Reading a binder for adenylate cyclase, one variant at a time

Our target is adenylate cyclase from Planctomycetia, and the chain shown may be only one domain of it.

The target sequence: MTAPAHWHSNIEIKARLRDLPAAREVAEAVMTSRLAEQWQRDTYFECRQGRLKLREINDEQAELIAYERADAGHSRASWYTITPIADPESFRAAMTSALGVRVTVEKQRAIYLYHNVRIHLDEVAELGSYLEFEAVLGEDIPPSQGHEQVAMLRQKFAISDEDVVAVSYADLLLEK

The starting binder: MSMTPEDFFDLLEEILRIQRAGGRDAVRFFSDDPNNEYVLLAGNAEAIFDIIFYVNFMPSEFSDEEFARYERLLEEAAR

The two are predicted to dock like this:
């Protein structure tokens, strides 16, 4: 089973944060740019393969996001595609009726960029503070370079193995 | 819970209606996320159809007639 030809790929890692303000200081010291501060609501739909969610961003925008993850470990490859949604309320209702909702994740996210790596500092409803690195792969950035970038950033943020989280926020919410 | 092919086609027709009400060529989103810059300018129902098919079905689960119906909907979505 292969993802559609126009999907994108990342190397990513997620970790719990004990001290979000300290992590923010590190992010600001290493960043090449500051991208956004966003409130996000992710509605995860039931599906047979992959993951499917509607991401509503503030009260302004929405995107349908499909993705898969291939590897396990400290960082892992993923494939994804993102498509904008013009009327999120109507779309969410139609998808909910047809597929069902698995879980909803709400978070406040600060987004920084270190070259091709997205650094997310998250305050996740019901779960607490987290950090994500997402190294966007492309023509000039092979998977091995993405892994090296994530490993370097992990050291700068002092992320220990015990802080690394192998599952999604959706999975963490569903564990209860 | 698996959706049937008929449930799938019902959903696709509803999505086509929703996306057309929002203007196929004019769907623009502002995002500070650099990965979204070009995707936010290209919204259409065809991409959504491909995603929903991918996450719910294997191609072998559709008959030739069902594929022909799907292909007609894709053509309609692209117009």
């Amino acid at each position: 089973m292969t993802a559609p030809a126009h999907w994108h790929s990342n190397i990513e890692i997620k970790a719990r944060l004990r001290d979000l303000p300290a992590a923010r200081e590190v992010a600001e010291a290493v960043m090449t740019s500051r991208l956004a501060e966003q409130w996000q609501r992710d509605t995860y739909f039931e599906c047979r393969q992959g993951r499917l969610k509607l991401r509503e961003i503030n009260d302004e925008q929405a995107e349908l996001i499909a993705y898969e993850r291939a590897d396990a470990g400290h960082s892992r490859a993923s494939w994804y595609t993102i498509t904008p949604i013009a009327d999120p309320e109507s779309f969410r209702a139609a998808m909910t009726s047809a597929l069902g909702v698995r879980v909803t994740v709400e978070k406040q996210r600060a987004i920084y960029l270190y070259h091709n790596v997205r650094i997310h500092l998250d305050e996740v409803a019901e779960l607490g503070s987290y950090l994500e690195f997402e190294a966007v792969l492309g023509e000039d950035i092979p998977p091995s370079q993405g892994h090296e970038q994530v490993a370097m950033l992990r050291q700068k943020f002092a992320i220990s193995d015990e802080d690394v989280v192998a599952v999604s926020y959706a999975d963490l919410l569903l564990e209860k | 819970m698996s959706m049937t092919p008929e449930d799938f086609f019902d959903l696709l027709e509803e999505i086509l209606r929703i996306q057309r009400a929002g203007g196929r060529d004019a769907v623009r989103f502002f995002s500070d996320d650099p990965n979204n810059e070009y995707v936010l300018l290209a919204g259409n129902a065809e991409a959504i159809f491909d995603i929903i098919f991918y996450v719910n079905f294997m191609p072998s689960e559709f008959s030739d007639e069902e594929f022909a119906r799907y292909e007609r909907l894709l053509e309609e979505a692209a117009r």

Every structure and every change in binding described here was computed, and none has been checked by measurement.

We begin with four changes to the starting design. The M3L/S31P/D32E/I52Y mutation is predicted to compromise affinity for the target severely. In the template, Met3 in the binder's first loop rests against target Leu99, and Ile52 in helix 2 sits on target Met95. Ser31 and Asp32, in a loop, only graze the target near Gln61, Glu63 and Gln38. For the variant, the model finds no placement it trusts. Perhaps Tyr52, larger and more polar than isoleucine, fits poorly beside Met95, but nothing here isolates it. The template stays as it was.

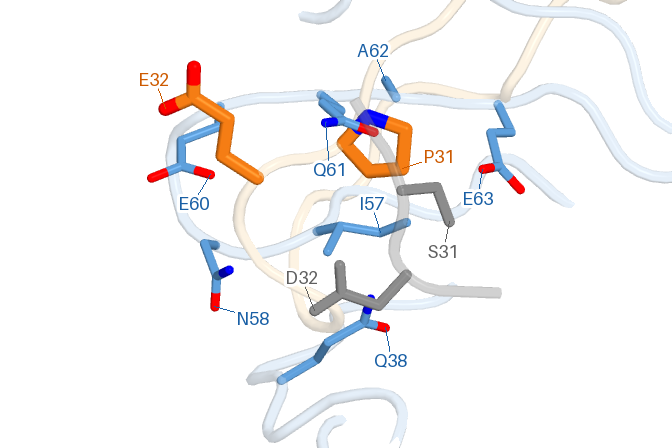
Close-up of D32E and S31P, with the variant laid onto the earlier design's pose: old side chains gray, new ones orange, and target residues blue, including Gln38, Gln61 and Glu63. Here and below, any dashes link polar atoms that lie close in one sampled model; some don't hold up in repeat predictions, and the text doesn't count them.

The second variant works on helices 1 and 2 and the loop after them. The model suggests that G22W/Y54L/N56E/M58K leaves affinity for the target lower than before. Trp22 gains contact with target Ala86 and Asp87, and Glu56 reaches Cys47, Leu99 and the backbone of Arg48. But Leu54 gives up Trp7 and the hydrogen bond that Tyr54 made to target Glu68, and the whole binder shifts. Lys58 loses a slight touch on Gln49. A likely factor is that leucine has no hydroxyl to offer Glu68. We keep the starting design.

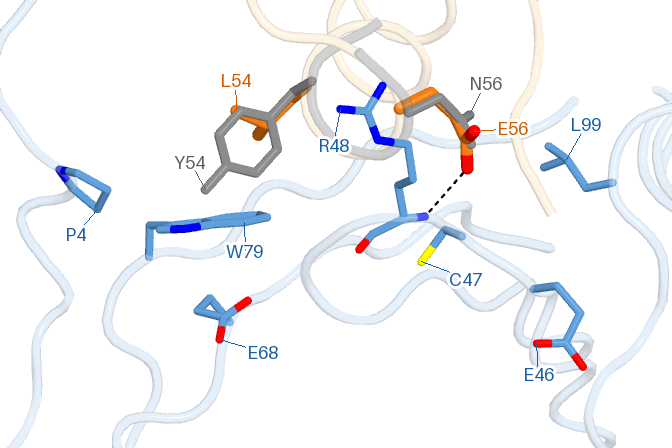
Close-up of Y54L and N56E, with target residues Arg48, Glu68, Trp79 and Leu99 among those drawn.

Next, Q19E/F30R/N56L/M58E is predicted to improve binding. Asn56, in helix 2, held Arg48 through its backbone; Leu56 drops that bond and lies against target Cys47 and Leu99 instead. Glu58 now touches Met1. Arg30 merely brushes Gln61, where Phe30 had a backbone hydrogen bond, and position 19 changes little. A nonpolar leucine plausibly suits Cys47 and Leu99, though the four changes came together. All four go into the new template.

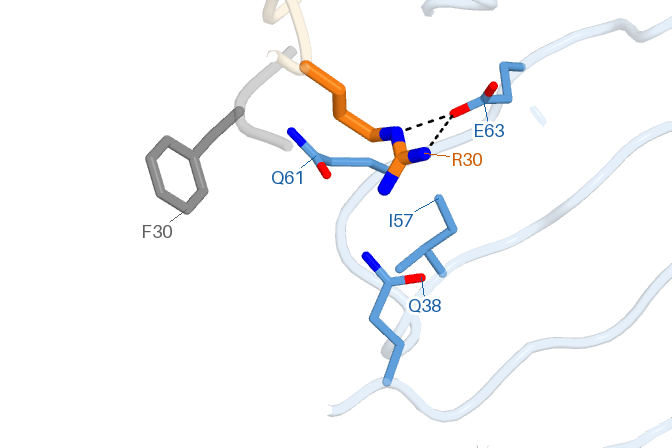
Close-up of F30R, with target residues Gln38, Ile57, Gln61 and Glu63.

From that template we try a set that includes two returns to starting residues. The R30F/N36D/V55K/L56N mutation is predicted to compromise affinity for the target badly. Val55, in helix 2, sits against target Cys47 and Leu52 while its backbone pairs with Arg48 and Gln49. Asn36, in strand 2, touches Ile82. The variant has no reliable placement. One plausible problem is Lys55, which puts a charge where a small nonpolar side chain had been. The template does not move.

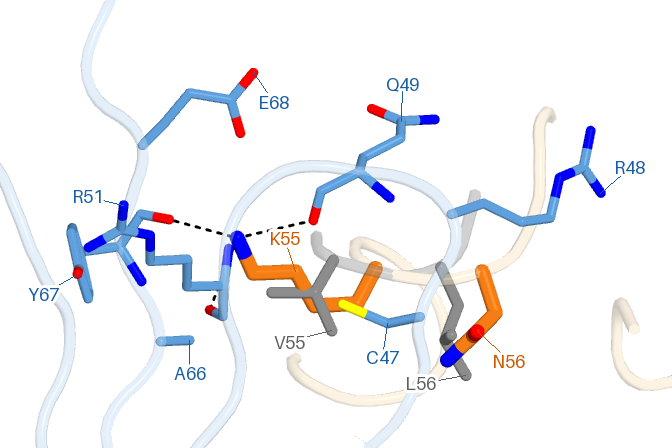
Close-up of V55K and L56N, with target residues Cys47, Arg48, Gln49 and Glu68 among those drawn.

The next variant changes position 30 again, plus three residues near the end of helix 2. The model suggests that R30K/L56I/E58W/E61Q leaves affinity for the target far lower than before. Glu61, in the loop after helix 2, forms a salt bridge with target Arg48, and Glu58 sits by Met1. Again no dependable pose emerges. Gln61 is neutral, so it cannot keep that salt bridge, which may be part of the trouble. These changes are dropped.

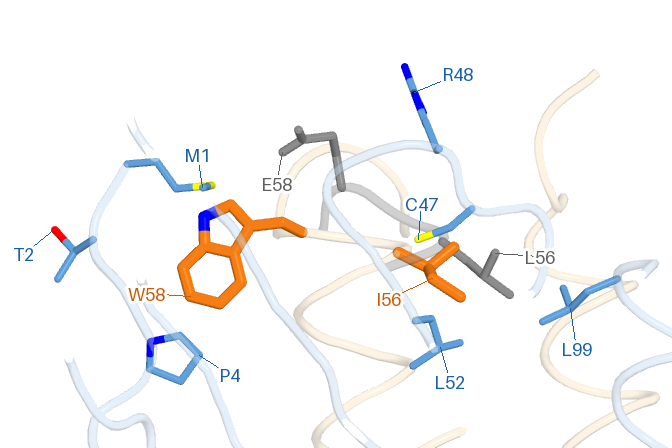
Close-up of L56I and E58W, with target residues Met1, Cys47, Arg48 and Leu99 among those drawn.

Isoleucine comes back at position 56, in new company. A47T/L56I/F57L/E58Y is predicted to weaken binding sharply. In the template, Ala47 lies lightly near target Thr83, Leu56 covers Cys47 and Leu99, and Phe57 skims Arg48 and Gln49. The model cannot place the variant with confidence, and the old contacts do not tell us which change matters most. Both isoleucine variants also carry an aromatic residue at 58, so the two effects stay tangled. The template stands.

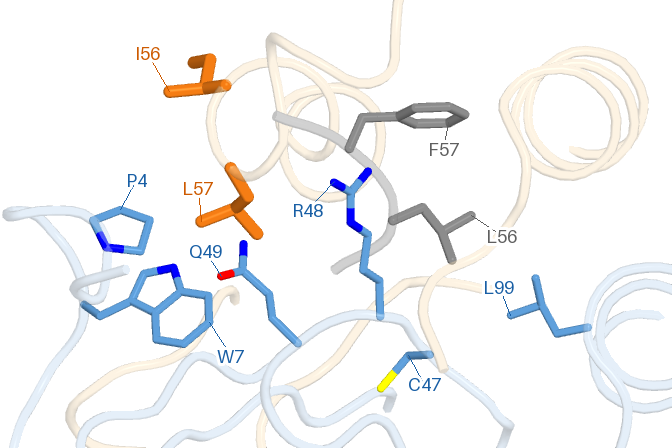
Close-up of L56I and F57L, with the variant laid onto the earlier design's pose and target residues Cys47, Arg48, Gln49 and Leu99 among those drawn.

Now four nonpolar positions change at once. The L11I/I18Y/F29L/L56M mutation is predicted to compromise affinity for the target heavily. On helix 1, Leu11 nestles among target Ala94, Met95 and Ala98, and Ile18 meets Ser90. Phe29, in strand 1, just reaches Gln61. The variant's pose is not trustworthy. Tyr18 is much bulkier than isoleucine and may crowd Ser90, but the other three changes remain suspects. We go on from the same template.

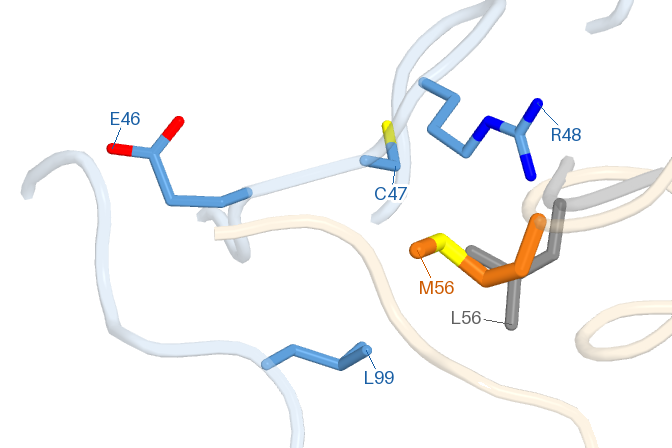
Close-up of L56M, with target residues Glu46, Cys47, Arg48 and Leu99.

The following variant removes an acid and a hydroxyl. The model suggests that D32F/N36R/I52L/Y54F leaves affinity for the target higher than before. Asp32 had bonds to Gln38 and Arg118 but sat close to Glu63, another acid. Phe32 lies against His8, Thr81 and Ile82 instead. Leu52 keeps Met95 and adds the target's own Leu52. Phe54 loses the bond to Glu68 yet stays among Ala3, Pro4 and Trp7, while Arg36 lets go of Ile82. Relief of the repulsion between Asp32 and Glu63 may contribute. All four changes are carried forward.

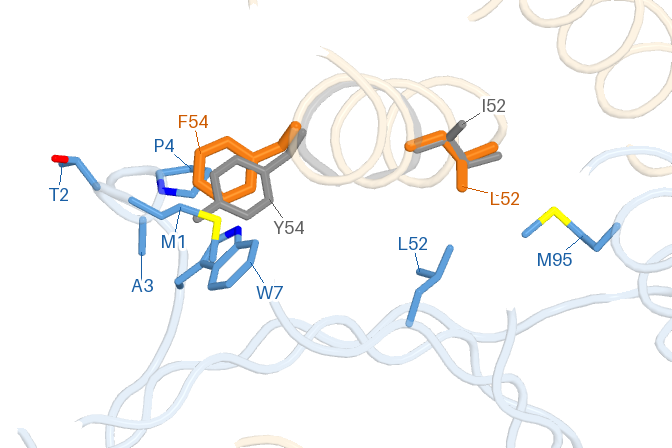
Close-up of Y54F and I52L, with target residues Ala3, Pro4, Trp7, Leu52 and Met95 among those drawn.

Position 54 now goes back to tyrosine, alongside three other changes. D7R/F54Y/E61D/F67W is predicted to improve binding. Arg7, on helix 1, gains a side-chain hydrogen bond to the backbone of target Ala98, where Asp7 touched nothing. Tyr54 keeps Pro4 and Trp7 and recovers its bond to Glu68. Asp61 preserves the salt bridge with Arg48, and position 67 makes no contact before or after. The regained polar contact at Glu68 is a reasonable part of the explanation, not a proven one. This variant becomes the template.

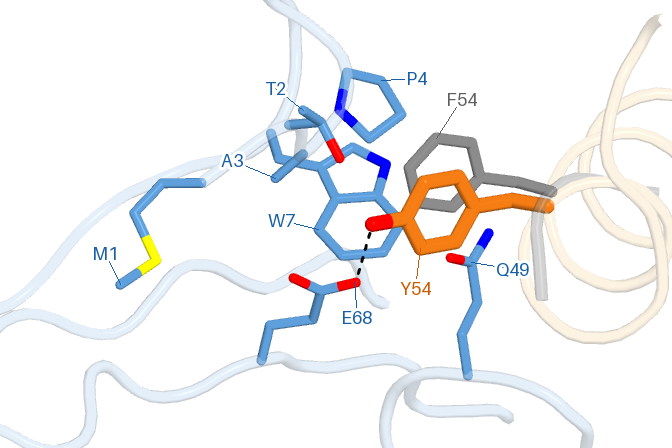
Close-up of F54Y, with target residues Pro4, Trp7, Gln49 and Glu68 among those drawn.

We then disturb both helices and the acidic pair. The I15A/I51T/E58R/D61L mutation is predicted to compromise affinity for the target drastically. Ile15 sits on target Phe91, and Ile51 on Leu64, Thr81 and Thr83. Glu58 and Asp61 both meet Arg48. No convincing pose survives. Replacing two acids beside Arg48 with an arginine and a leucine removes favorable charge and adds repulsion, which probably hurts. The template is unchanged.

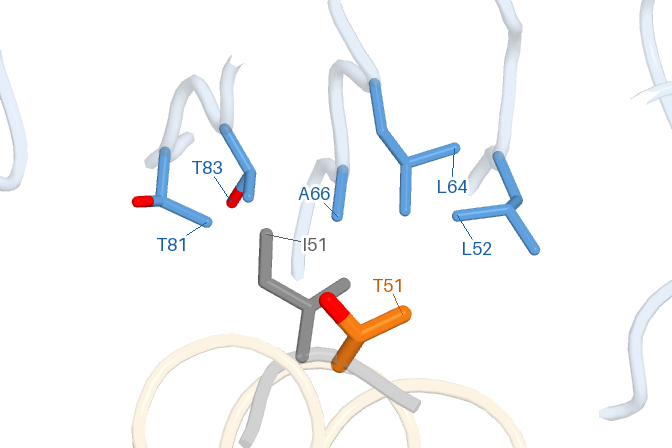
Close-up of I51T, with target residues Leu52, Leu64, Ala66, Thr81 and Thr83.

Milder swaps follow. The model suggests that I15M/E19Q/R28Y/A42V leaves affinity for the target much lower than before. This time there is a pose to read. Met15 still meets Phe91, and Tyr28 still grazes Gln61. Gln19 loses the bond Glu19 made to the backbone of Ala86, and Val42 loses contact with that same residue. Elsewhere, Leu11 leaves Ala94, Pro34 leaves Leu113 and Leu40 leaves Pro84. Valine's extra bulk may not fit where Ala42 met Ala86. Nothing is carried forward.

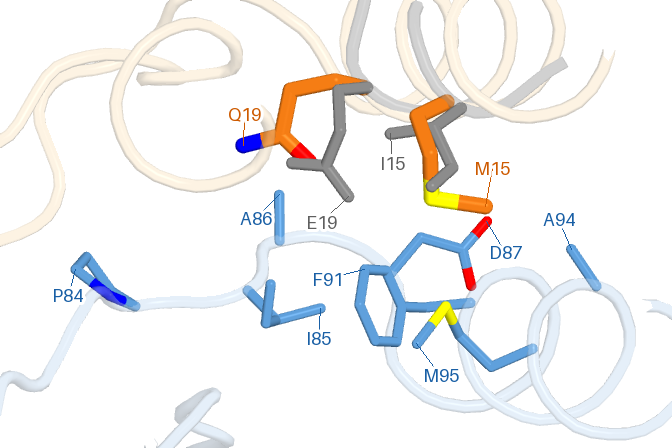
Close-up of E19Q and I15M, with target residues Ala86, Phe91, Ala94 and Met95 among those drawn.

Position 42 gets something larger still. L41I/A42F/I51M/L56Q is predicted to weaken binding. Met51 actually touches more of the target, adding Leu52, Ile65 and Ala66. Gln56 bonds to the backbone of Glu46 and keeps Leu99, but leaves Cys47. Phe42 loses Ala86, and Ile41 is much as Leu41 was. Phenylalanine may simply be too big beside Ala86; in any case, the new contacts do not make up the difference. The template remains.

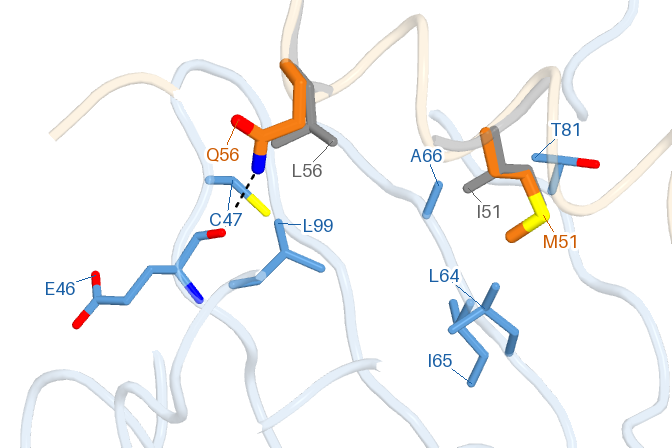
Close-up of I51M and L56Q, with target residues Glu46, Cys47, Leu64, Ala66 and Leu99 among those drawn.

Now helix 1 and the edge of the binder change together. The E14D/E19N/F29M/P34F mutation is predicted to compromise affinity for the target. Asp14 no longer reaches Ala94, and Asn19 no longer reaches Ala86. Met29 gives up Glu63 and Ile82, and Phe34 abandons Leu113, Asn116 and Arg118, all while the binder shifts. The shorter side chains at 14 and 19 may fall short of the target, but the shift blurs cause and effect. We return to the template.

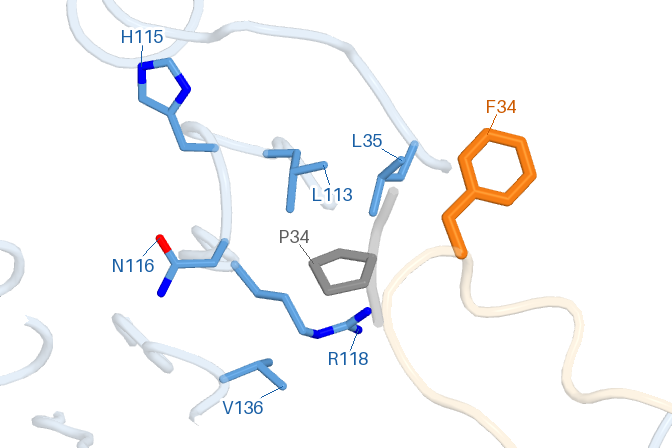
Close-up of P34F, with target residues Leu113, His115, Asn116 and Arg118 among those drawn.

Here is a variant that trims or reverses four contact residues. The model suggests that R7E/E19N/I51A/L56N leaves affinity for the target far lower than before. Glu7 and Asn19 lose their bonds to the backbones of Ala98 and Ala86. Ala51 retains only light touches on Ala66 and Thr81, and Asn56 keeps just a backbone bond to Arg48. New bonds from Asn44 and Phe57 do not compensate. Alanine is probably too small to fill the space isoleucine held by Leu64. The template holds.

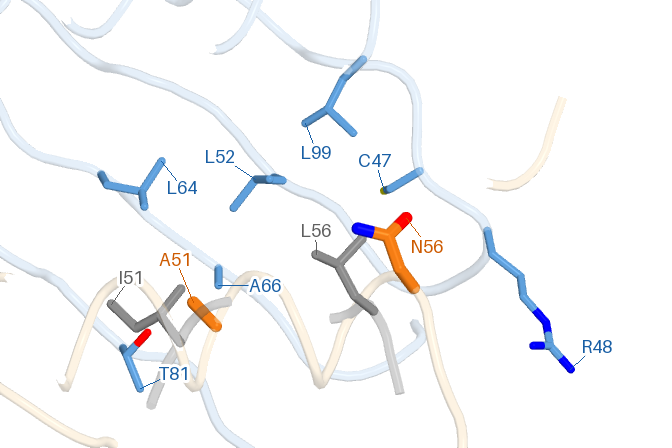
Close-up of I51A and L56N, with target residues Cys47, Arg48, Leu64, Thr81 and Leu99 among those drawn.

Three of the next four changes fall in helix 2. F32L/A47P/I48M/L56K is predicted to weaken binding severely. Phe32 rests on target His8, Ala47 on Thr83, and Ile48 on Leu64, Ile85 and Phe91. The model offers no placement worth trusting. Proline commonly disrupts a helix, so Pro47 is a fair suspect, though Lys56 also puts a charge by Cys47 and Leu99. None of it is kept.

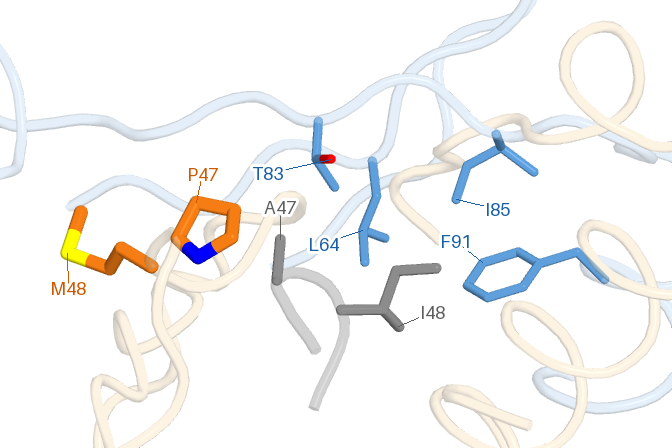
Close-up of I48M and A47P, with the variant laid onto the earlier design's pose and target residues Leu64, Thr83, Ile85 and Phe91.

Two arginines now become aspartates. The R7D/R36D/L56N/D61E mutation is predicted to compromise affinity for the target greatly. Asp7 loses Ala98, while Asp36 gains Tyr80. Glu61 still bridges to Arg48, so a lost salt bridge is not the explanation. Asn56 surrenders Cys47 and Leu99 for a backbone bond to Arg48; being smaller and polar, it likely covers those two less well. Glu19, Phe29 and Phe32 also lose contacts. The template is retained.

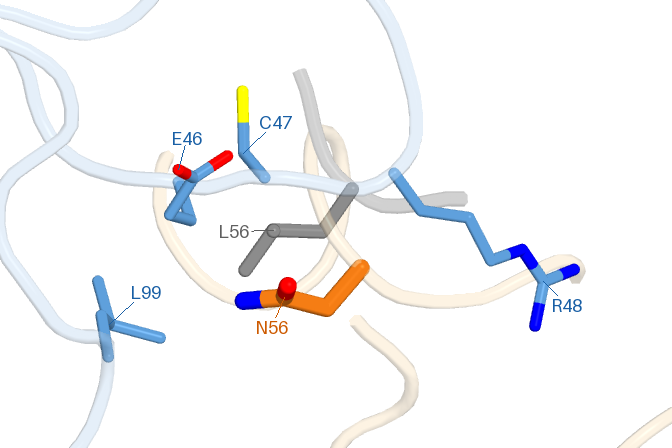
Close-up of L56N, with target residues Glu46, Cys47, Arg48 and Leu99.

The last variant brings in three aromatic residues. The model suggests that R30Y/S31Y/V55F/E58Q leaves affinity for the target far lower than before. Tyr30 moves from Leu35 to Thr2 and Pro4. Phe55 leaves Cys47 for Gly50, Ala66, Tyr67 and Trp79, and its backbone keeps Arg48 but loses Gln49. Gln58 still holds Arg48, now with a hydrogen bond. Phenylalanine's greater size at 55 may help push the binder into its shifted pose. The template is unchanged.

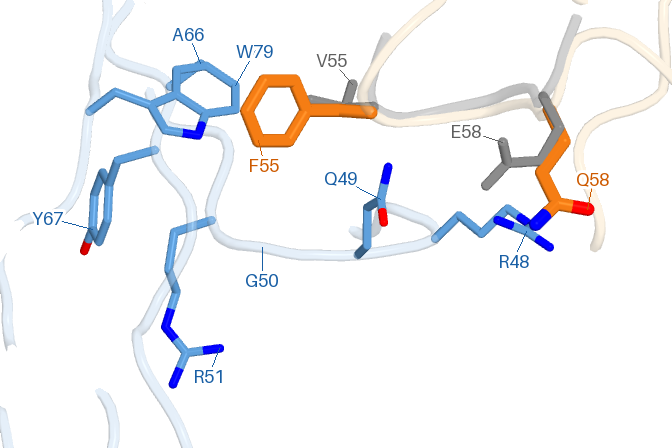
Close-up of V55F and E58Q, with target residues Arg48, Gly50, Ala66, Tyr67 and Trp79 among those drawn.

So the overall best is the variant with D7R/F54Y/E61D/F67W, built on the two earlier improvements and predicted to bind far better than the start.

The final binder: MSMTPERFFDLLEEILRIERAGGRDAVRFRSFDPNREYVLLAGNAEAIFDILFYVLFEPSDFSDEEWARYERLLEEAAR

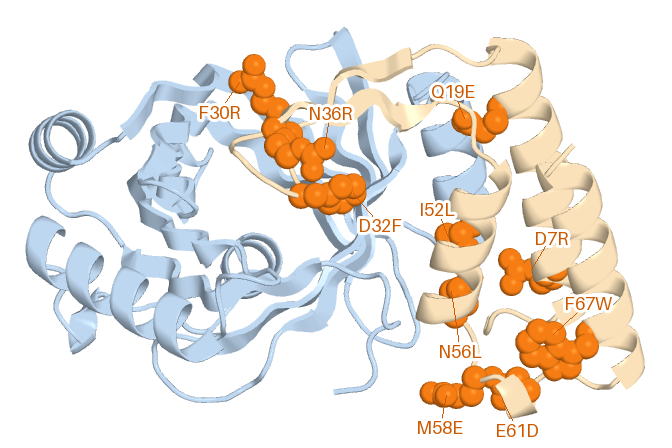
The whole final complex, target pale blue and binder pale orange, with the side chains that differ from the start as orange spheres.

What does this target want from a binder? The predictions favor a nonpolar face on helix 1, with Leu11 and Ile15 against Ala94, Met95, Ala98 and Phe91. They favor another on helix 2, where Ile48, Ile51 and Leu52 cover Leu64, Thr83 and Met95. Leucine looks best at 56, beside Cys47 and Leu99: every replacement tried there scored lower, though always in company. Position 55 wants a small nonpolar residue, with its backbone free to pair with Arg48 and Gln49.

Around that core, a few polar contacts seem worth keeping. Tyrosine at 54 combines contact with Trp7 and a bond to Glu68, although phenylalanine was also tolerated in an improved variant. An acid at 61 answers Arg48. Arg7 and Glu19 reach the backbones of Ala98 and Ala86. At 32, phenylalanine avoids placing an acid near Glu63.

What to avoid, then, is charge at 55 or 56, bulk at 42, and trimming at 51. These remain leanings rather than rules, because every variant changed four residues at once. Notice, too, that added contacts did not always come with better predicted binding.